Scientist: A tyrosine on a strand, with hydrophobic binder side chains gathered around it, marks the site on this Caldivirga transcription elongation factor.

The target is: MATLRYRCPYCGTRLTMISGGDELMVGCSKCGIYVIVNIDDALREVDSNVSSESVEKALARVMYKKYLMYSVKAMAVRESAKSINNSPQGR

The starting nanobody is: QLQLVESGGGLVQAGGSLRLSCTASGSTYLMGWFRQGPGKEREFVAYIKVSSGSTYYADSVKGRFTISRDNAKNTLYLQMNSLKSEDTAVYYCAAAETRLVANLVWGKGTRVTVSS

Here is the predicted structure of the unmutated complex.
């Protein structure tokens, strides 16, 4: 588990990356939003953008871009779930 | 809509054991546990991939906690041994319905209190 230099656009907390097996997760511990990708898919994106930077730094940037892309939908789904769970009667 | 229902939380003495359960209402790709201690941010505990049974743990719980799943019952377990006061938290079941999920589905949580 690593703390990234990138920050959550919703709360400003540094994002956390969790790696294990063939999955990578990047998420915000305060917002509770996590994006999960297969590690081979993420590394394939790193290879298409190879530079002098380390693989770890390039991977963190790829995962940050995925967090930005998908977090908008995740926030919308999360807000809908809160509304549903706020004790709706007989529906 | 996928729903997750946790159970098994309670009060336990340090050094003791507790088993948490989480039943999912539908298909999952990955299931896991997160926890939030008093005054702390939510942190990862463990996850399991449904298809392969592969497991992954936070360093703070390795060797003490075991995640497992009963595929027939669509139920996730967390066996917690050698409990410490630092393990006091609300434990949340989480699931990804598919690969490349932008958000986890969360349960409401179950409280675990470890007394000294």
């Amino acid at each position: 588990m690593a703390t990234l230099r990138y920050r959550c656009p919703y709360c400003g907390t540094r994002l956390t990356m969790i790696s294990g097996g063939d999955e990578l997760m990047v998420g915000c511990s305060k917002c509770g939003i996590y994006v999960i990708v297969n590690i081979d898919d993420a590394l394939r994106e790193v290879d298409s953008n190879v530079s002098s930077e380390s693989v770890e730094k390039a991977l963190a940037r790829v995962m940050y871009k995925k967090y930005l892309m998908y977090s908008v939908k995740a926030m919308a789904v999360r807000e809908s779930a809160k509304s549903i769970n706020n004790s709706p009667q007989g529906r | 809509q996928l729903q997750l229902v946790e159970s098994g939380g309670g009060l336990v003495q340090a050094g003791g054991s507790l088993r948490l359960s989480c039943t999912a209402s539908g298909s999952t790709y990955l299931m896991g546990w997160f926890r939030q201690g008093p005054g702390k941010e939510r942190e990862f505990v463990a996850y399991i991939k449904v298809s392969s049974g592969s497991t992954y743990y936070a360093d703070s719980v390795k060797g003490r906690f075991t995640i497992s799943r009963d595929n027939a019952k669509n139920t996730l377990y967390l066996q917690m041994n050698s409990l410490k006061s630092e393990d006091t938290a609300v434990y949340y079941c989480a699931a990804a319905e598919t690969r490349l999920v932008a958000n986890l589905v969360w349960g409401k949580g179950t409280r675990v209190t470890v007394s000294s």

Numbering runs sequentially along each chain, without an antibody scheme. What is the evidence?

Colleague: All structures and binding effects here are computed, not measured. Each round mutates the binder and is compared with the template, the best design so far.

Scientist: What do L100N, N103V and L104M do in the CDR3 loop?

Colleague: Together they are predicted to strengthen binding, giving a new template. Position 103 moves from the target's helical Ala74 to Tyr70, while Asn100 only grazes the surface. Met104 packs against target Met25 and Tyr34, and backbone hydrogen bonds form from Met104 to target Tyr34 and from binder Ala102 to target Ile36. This strand pairing may explain the gain, though no single mutation can take credit.

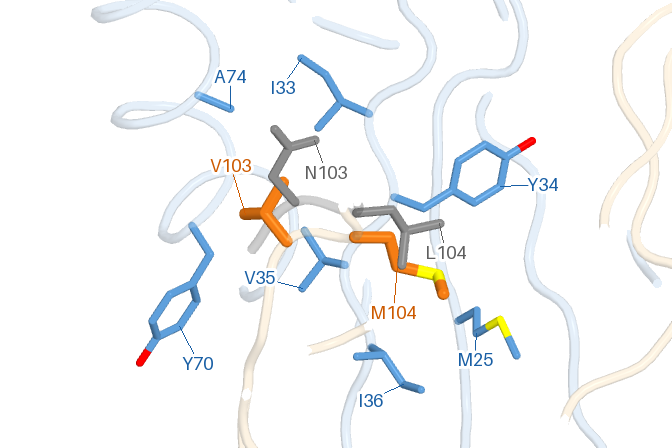
N103V and L104M are shown near target Met25, Tyr34 and Tyr70, with old side chains gray, new ones orange and target residues blue. Dashes in these pictures mark polar contacts in a single prediction; the text goes by what most predictions agree on, which may be fewer bonds.

Scientist: And K49D, in CDR2?

Colleague: It is far less likely to bind, by the model. Lys49 forms salt bridges with target Asp22 and Glu23, whereas the variant has no reliable placement. Those acids probably repel aspartate.

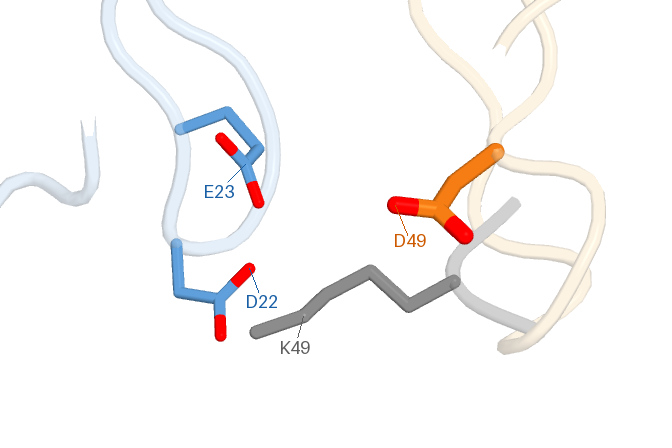
K49D is shown with target Asp22 and Glu23.

Scientist: How does R99Y fare in CDR3?

Colleague: It underperforms in silico. Arg99 makes a salt bridge with target Asp41, which tyrosine hardly reaches, so the lost charge pairing is a likely cause.

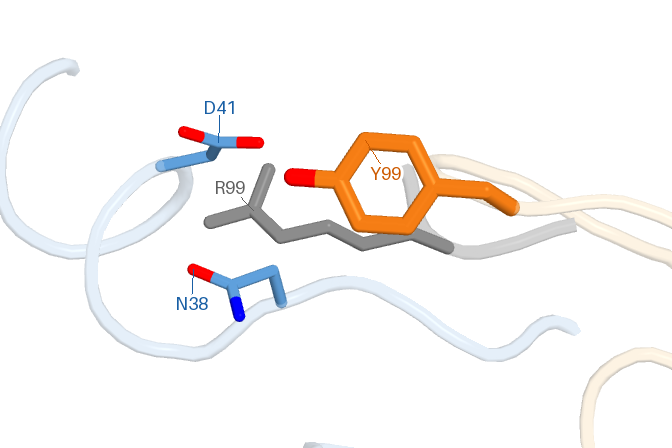
R99Y appears beside target Asn38 and Asp41.

Scientist: What about R99P, A102S and V103N?

Colleague: They are predicted to weaken binding greatly. In the template, these positions hold target Asp41, the Ile36 backbone and Tyr70, respectively. The variant finds no convincing orientation, so the blame cannot be divided.

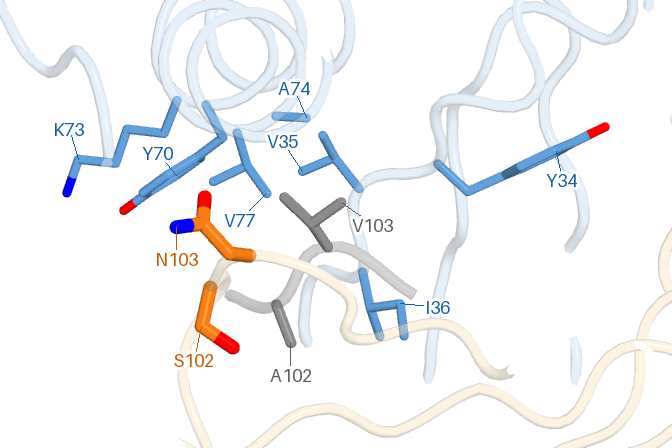
V103N and A102S are drawn with target Ile36, Tyr70 and Ala74.

Scientist: Suppose L30K in CDR1 accompanies Y47A at the edge of CDR2?

Colleague: That is a much poorer predicted binder. Lys30 trades packing against target Glu23 and Ile36 for a salt bridge to Glu23. Ala47 loses tyrosine's hydrogen bond to the target's Gly20 backbone, the binder shifts, and the backbone bond to target Ile36 disappears. The new charge pair apparently cannot compensate.

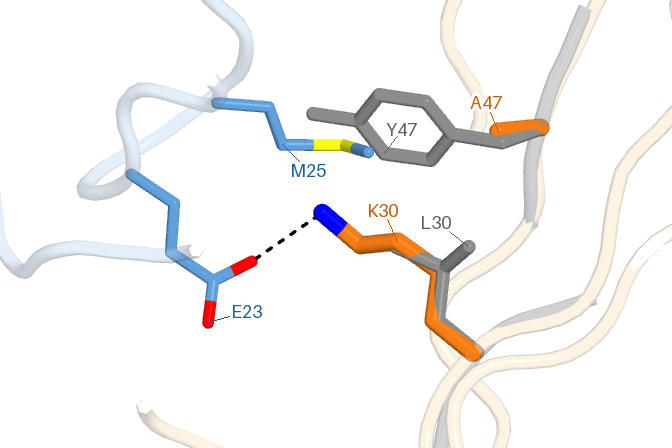
L30K and Y47A appear near target Glu23 and Met25, with the old binder laid onto the new pose.

Scientist: What does V101P do in CDR3?

Colleague: It outperforms in silico and becomes the template. Proline keeps valine's contact with target Tyr70, while binder Asn100 takes over the packing against target Val37. The contacts alone hardly explain the gain; proline may stiffen the loop in a suitable shape.

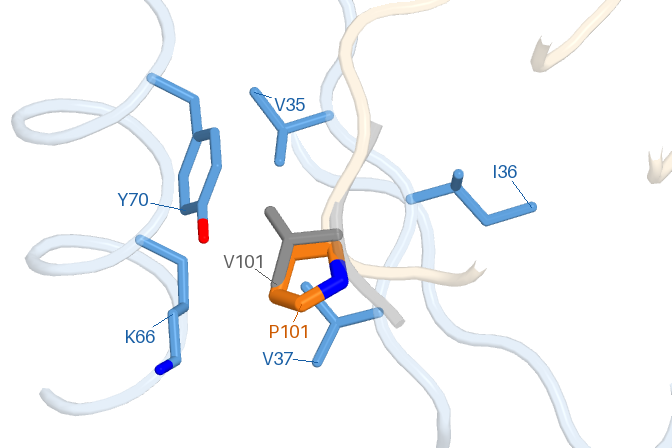
V101P is shown with target Val37 and Tyr70.

Scientist: And K49I?

Colleague: By the model, binding is far less likely. Isoleucine only brushes target Glu23 and cannot form lysine's salt bridges. Since a neutral replacement also suffers, the positive charge itself seems important.

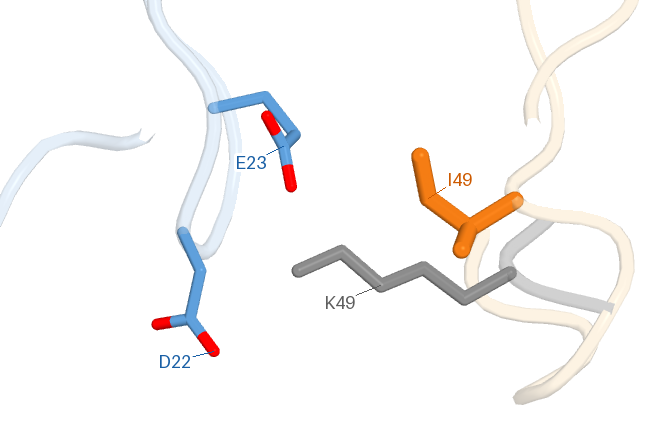
K49I appears beside target Asp22 and Glu23.

Scientist: What happens with Y29N, in CDR1?

Colleague: It underperforms badly in silico. Tyr29 only skims target Glu23 in this template, yet with asparagine that contact fades, the binder shifts, and its framework Glu41 loses a hydrogen bond to target Ser29. So light a local contact does not explain so large an effect.

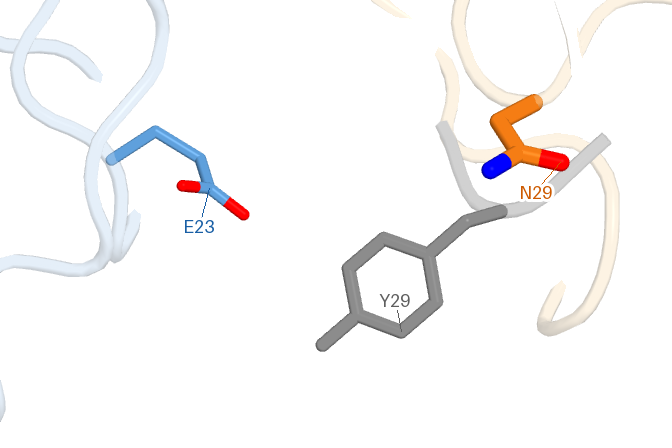
Y29N is drawn with target Glu23.

Scientist: How about K49Y, P101F and A102K?

Colleague: The combination is predicted to weaken binding sharply. It replaces the lysine facing the target's acids, the proline against target Tyr70 and the alanine paired with target Ile36, and no dependable pose emerges. Earlier rounds suggest that losing Lys49 could suffice.

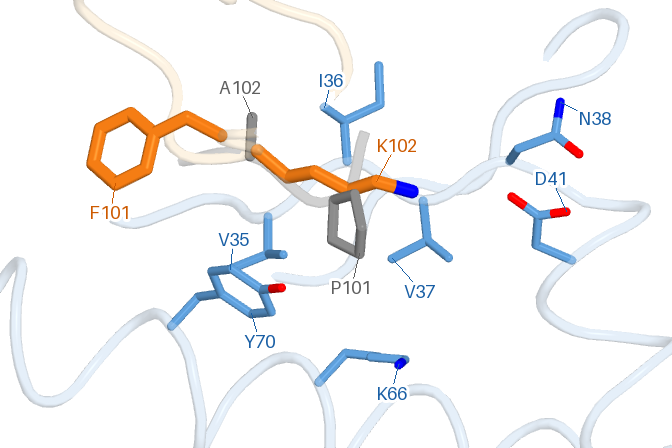
P101F and A102K appear near target Ile36 and Tyr70, with the variant laid onto the earlier design's pose.

Scientist: And P101F with Y56K, just past the CDR2 turn?

Colleague: That gives a far poorer predicted binder. Phe101 keeps proline's partner, target Tyr70, adds target Val37, Glu45 and Lys66, and bonds to the Ile36 backbone. Lys56, however, loses tyrosine's packing against target Gly20 and Gly21. Either mutation could be responsible; broader contact at one position guarantees nothing.

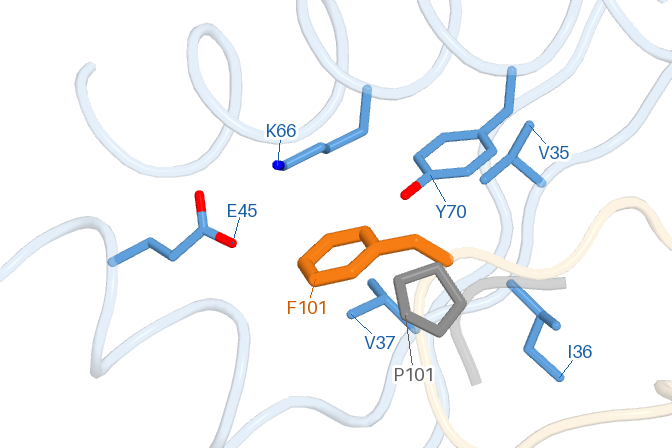
P101F is shown among target Val37, Glu45, Lys66 and Tyr70.

Scientist: What comes of K49I, P101V and A102G?

Colleague: They underperform heavily in silico. The Lys49 salt bridges vanish, and although Val101 still meets target Tyr70, the strand pairing slips: position 102 bonds to target Tyr34 instead of Ile36. Flexible glycine might permit that shift, but K49I is already costly alone.

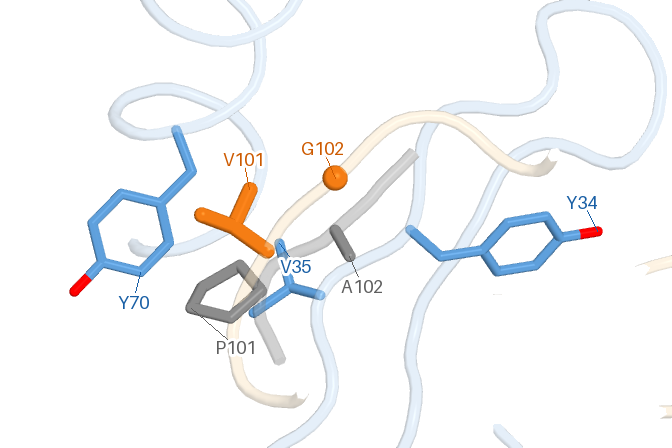
P101V and A102G appear near target Tyr34, Val35 and Tyr70, with the old binder laid onto the new pose.

Scientist: What about N100R?

Colleague: It is predicted to weaken binding. Asn100 hydrogen-bonds to target Glu23 and rests against Ile36 and Val37, whereas arginine merely grazes Ile36. It may be too long to settle there.

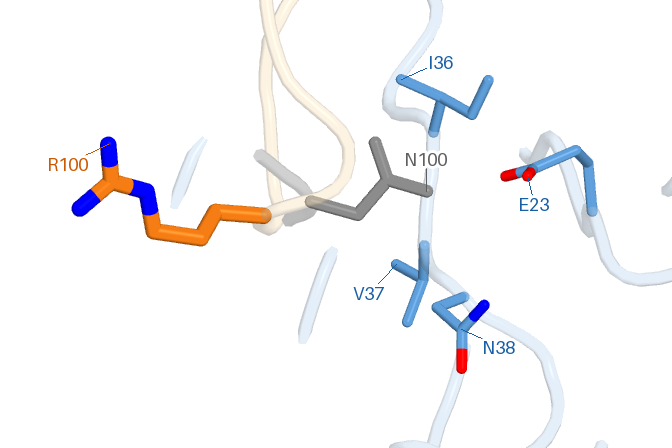
N100R is drawn with target Glu23, Ile36 and Val37.

Scientist: And V103A with M104T?

Colleague: That variant is much less likely to bind, by the model. Alanine scarcely reaches target Tyr70 and Ala74, where valine packs. Thr104 keeps the backbone bond to target Tyr34 but loses methionine's packing against it. Strand pairing apparently needs hydrophobic bulk around it.

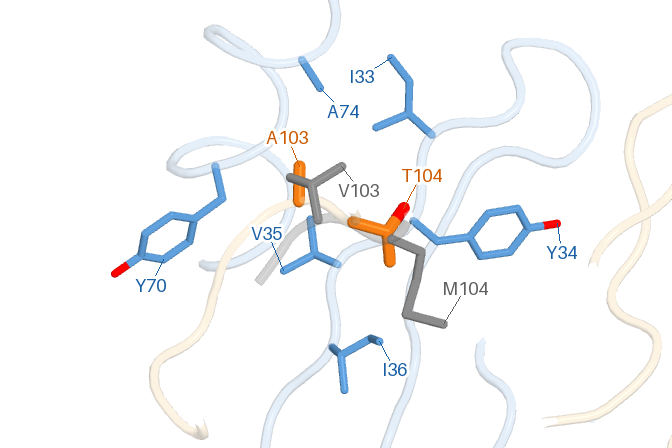
V103A and M104T are shown with target Tyr34, Ile36, Tyr70 and Ala74.

Scientist: How do N100L and A102S fare?

Colleague: They make a better predicted binder, which becomes the template. Leu100, the starting residue, gives up the hydrogen bond to target Glu23 but still lies against Ile36 and Val37, plausibly suiting those nonpolar neighbours. Binder Tyr47 now bonds to Glu23, and Ser102 preserves the backbone bond to Ile36. Neither mutation's share is isolated.

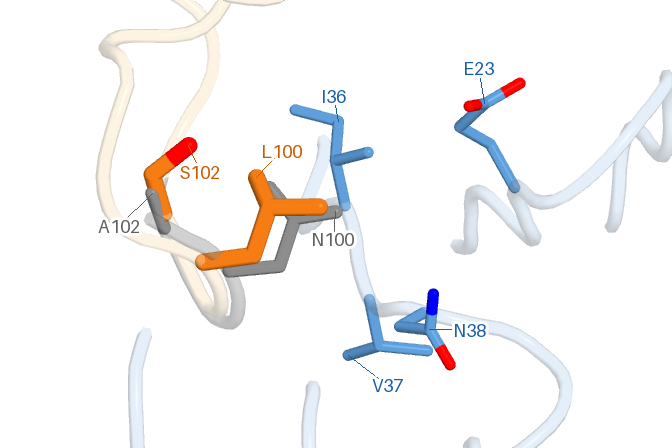
N100L and A102S appear beside target Glu23, Ile36 and Val37.

Scientist: What do Y29H, Y47L and P101R do?

Colleague: They are predicted to weaken binding severely. The tyrosines' hydrogen bonds to target Glu23 disappear, as does Tyr47's bond to target Gly20. Arginine loses proline's packing against target Val37 and Tyr70, and the binder shifts. Any of these losses could contribute.

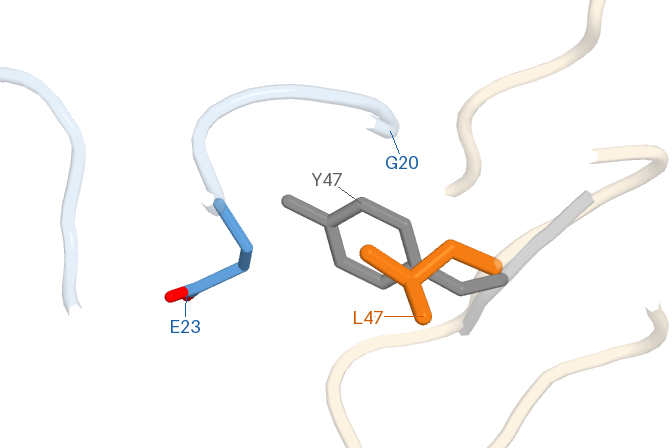
Y47L is shown near target Gly20 and Glu23, with the old binder laid onto the new pose.

Scientist: And Y29F with Y56L?

Colleague: The pair underperforms in silico. Phe29 lacks the hydroxyl for bonding to target Glu23 and makes no lasting contact. Leu56 still touches target Gly20 but loses the packing and hydrogen bond at Gly21. Both hydroxyls may therefore matter.

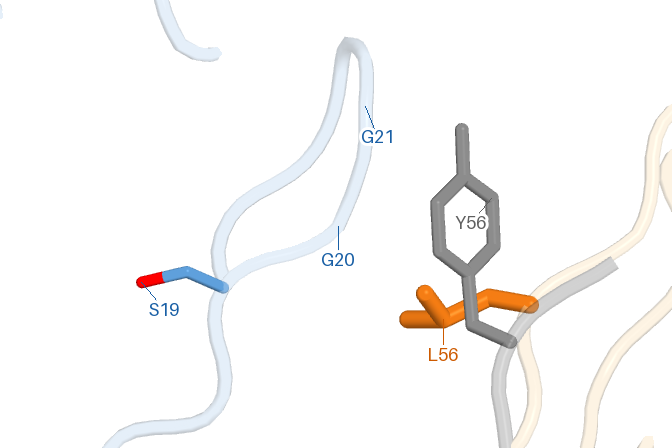
Y56L is drawn with target Ser19, Gly20 and Gly21.

Scientist: What if Y56L comes with A96L, at the base of CDR3?

Colleague: Binding is then far less likely, by the model. Leu56 meets target Ile18 and Gly20 but loses Gly21, while Leu96 touches target Ile36 as alanine does. Binder Tyr29, Phe34 and Tyr47 each lose some packing. The larger drop than in the previous round suggests that bulk at 96 disturbs the fit.

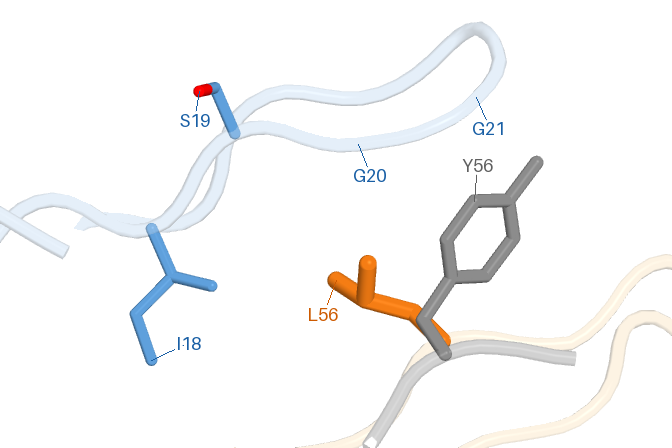
Y56L appears with target Ile18, Gly20 and Gly21.

Scientist: How about Y29D, V103K and M104Y?

Colleague: The result is a much poorer predicted binder, with no trustworthy pose. Judging from the old contacts, aspartate would face the target's acidic Glu23, lysine would replace nonpolar packing against target Tyr70, and tyrosine might crowd target Met25, Tyr34 and Ile36.

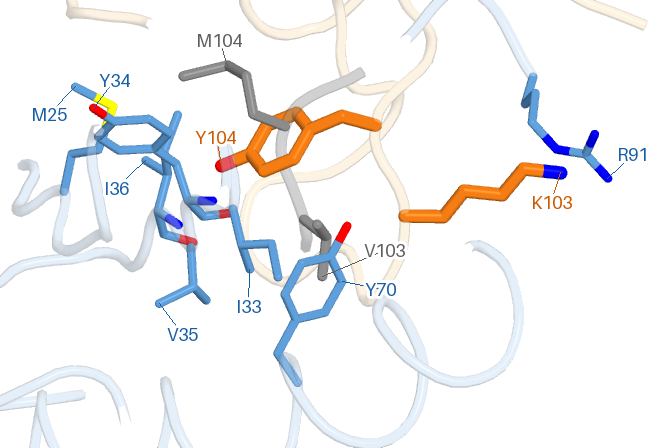
M104Y and V103K are shown with target Met25, Tyr34, Ile36 and Tyr70.

Scientist: Which design ranks highest overall?

Colleague: The template from the N100L and A102S round, a far better predicted binder than the start, with a confidently modelled interface. It differs from the start by V101P, A102S, N103V and L104M.

Its sequence is: QLQLVESGGGLVQAGGSLRLSCTASGSTYLMGWFRQGPGKEREFVAYIKVSSGSTYYADSVKGRFTISRDNAKNTLYLQMNSLKSEDTAVYYCAAAETRLPSVMVWGKGTRVTVSS

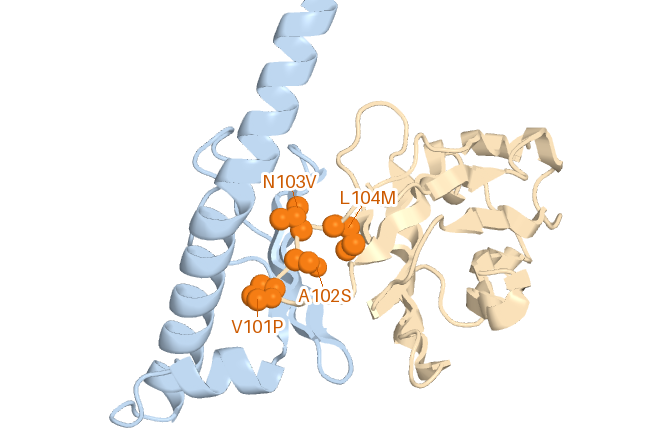
The final complex shows the target in pale blue and the binder in pale orange, with side chains that differ from the start as orange spheres.

Scientist: So what does this target want from a binder?

Colleague: The predictions favor a CDR3 whose backbone at 102 and 104 pairs with target Ile36 and Tyr34, surrounded by nonpolar side chains. Binder Leu100 covers target Ile36 and Val37, Pro101 and Val103 meet target Tyr70, and Met104 lies against target Met25 and Tyr34. The binder's framework Phe34 and Trp106 also pack against that strand tyrosine. Small residues appear to suit 96 and 102, and arginine is preferred to tyrosine at 99.

Elsewhere, they favor binder Lys49 opposite target Asp22 and Glu23, with tyrosines at 29, 47 and 56 hydrogen-bonding to that glutamate or the target's Gly20 and Gly21 backbone. They argue against removing the positive charge at 49, replacing those tyrosines, shrinking 103 and 104 together, or putting long charged side chains into the stretch from 100 to 103.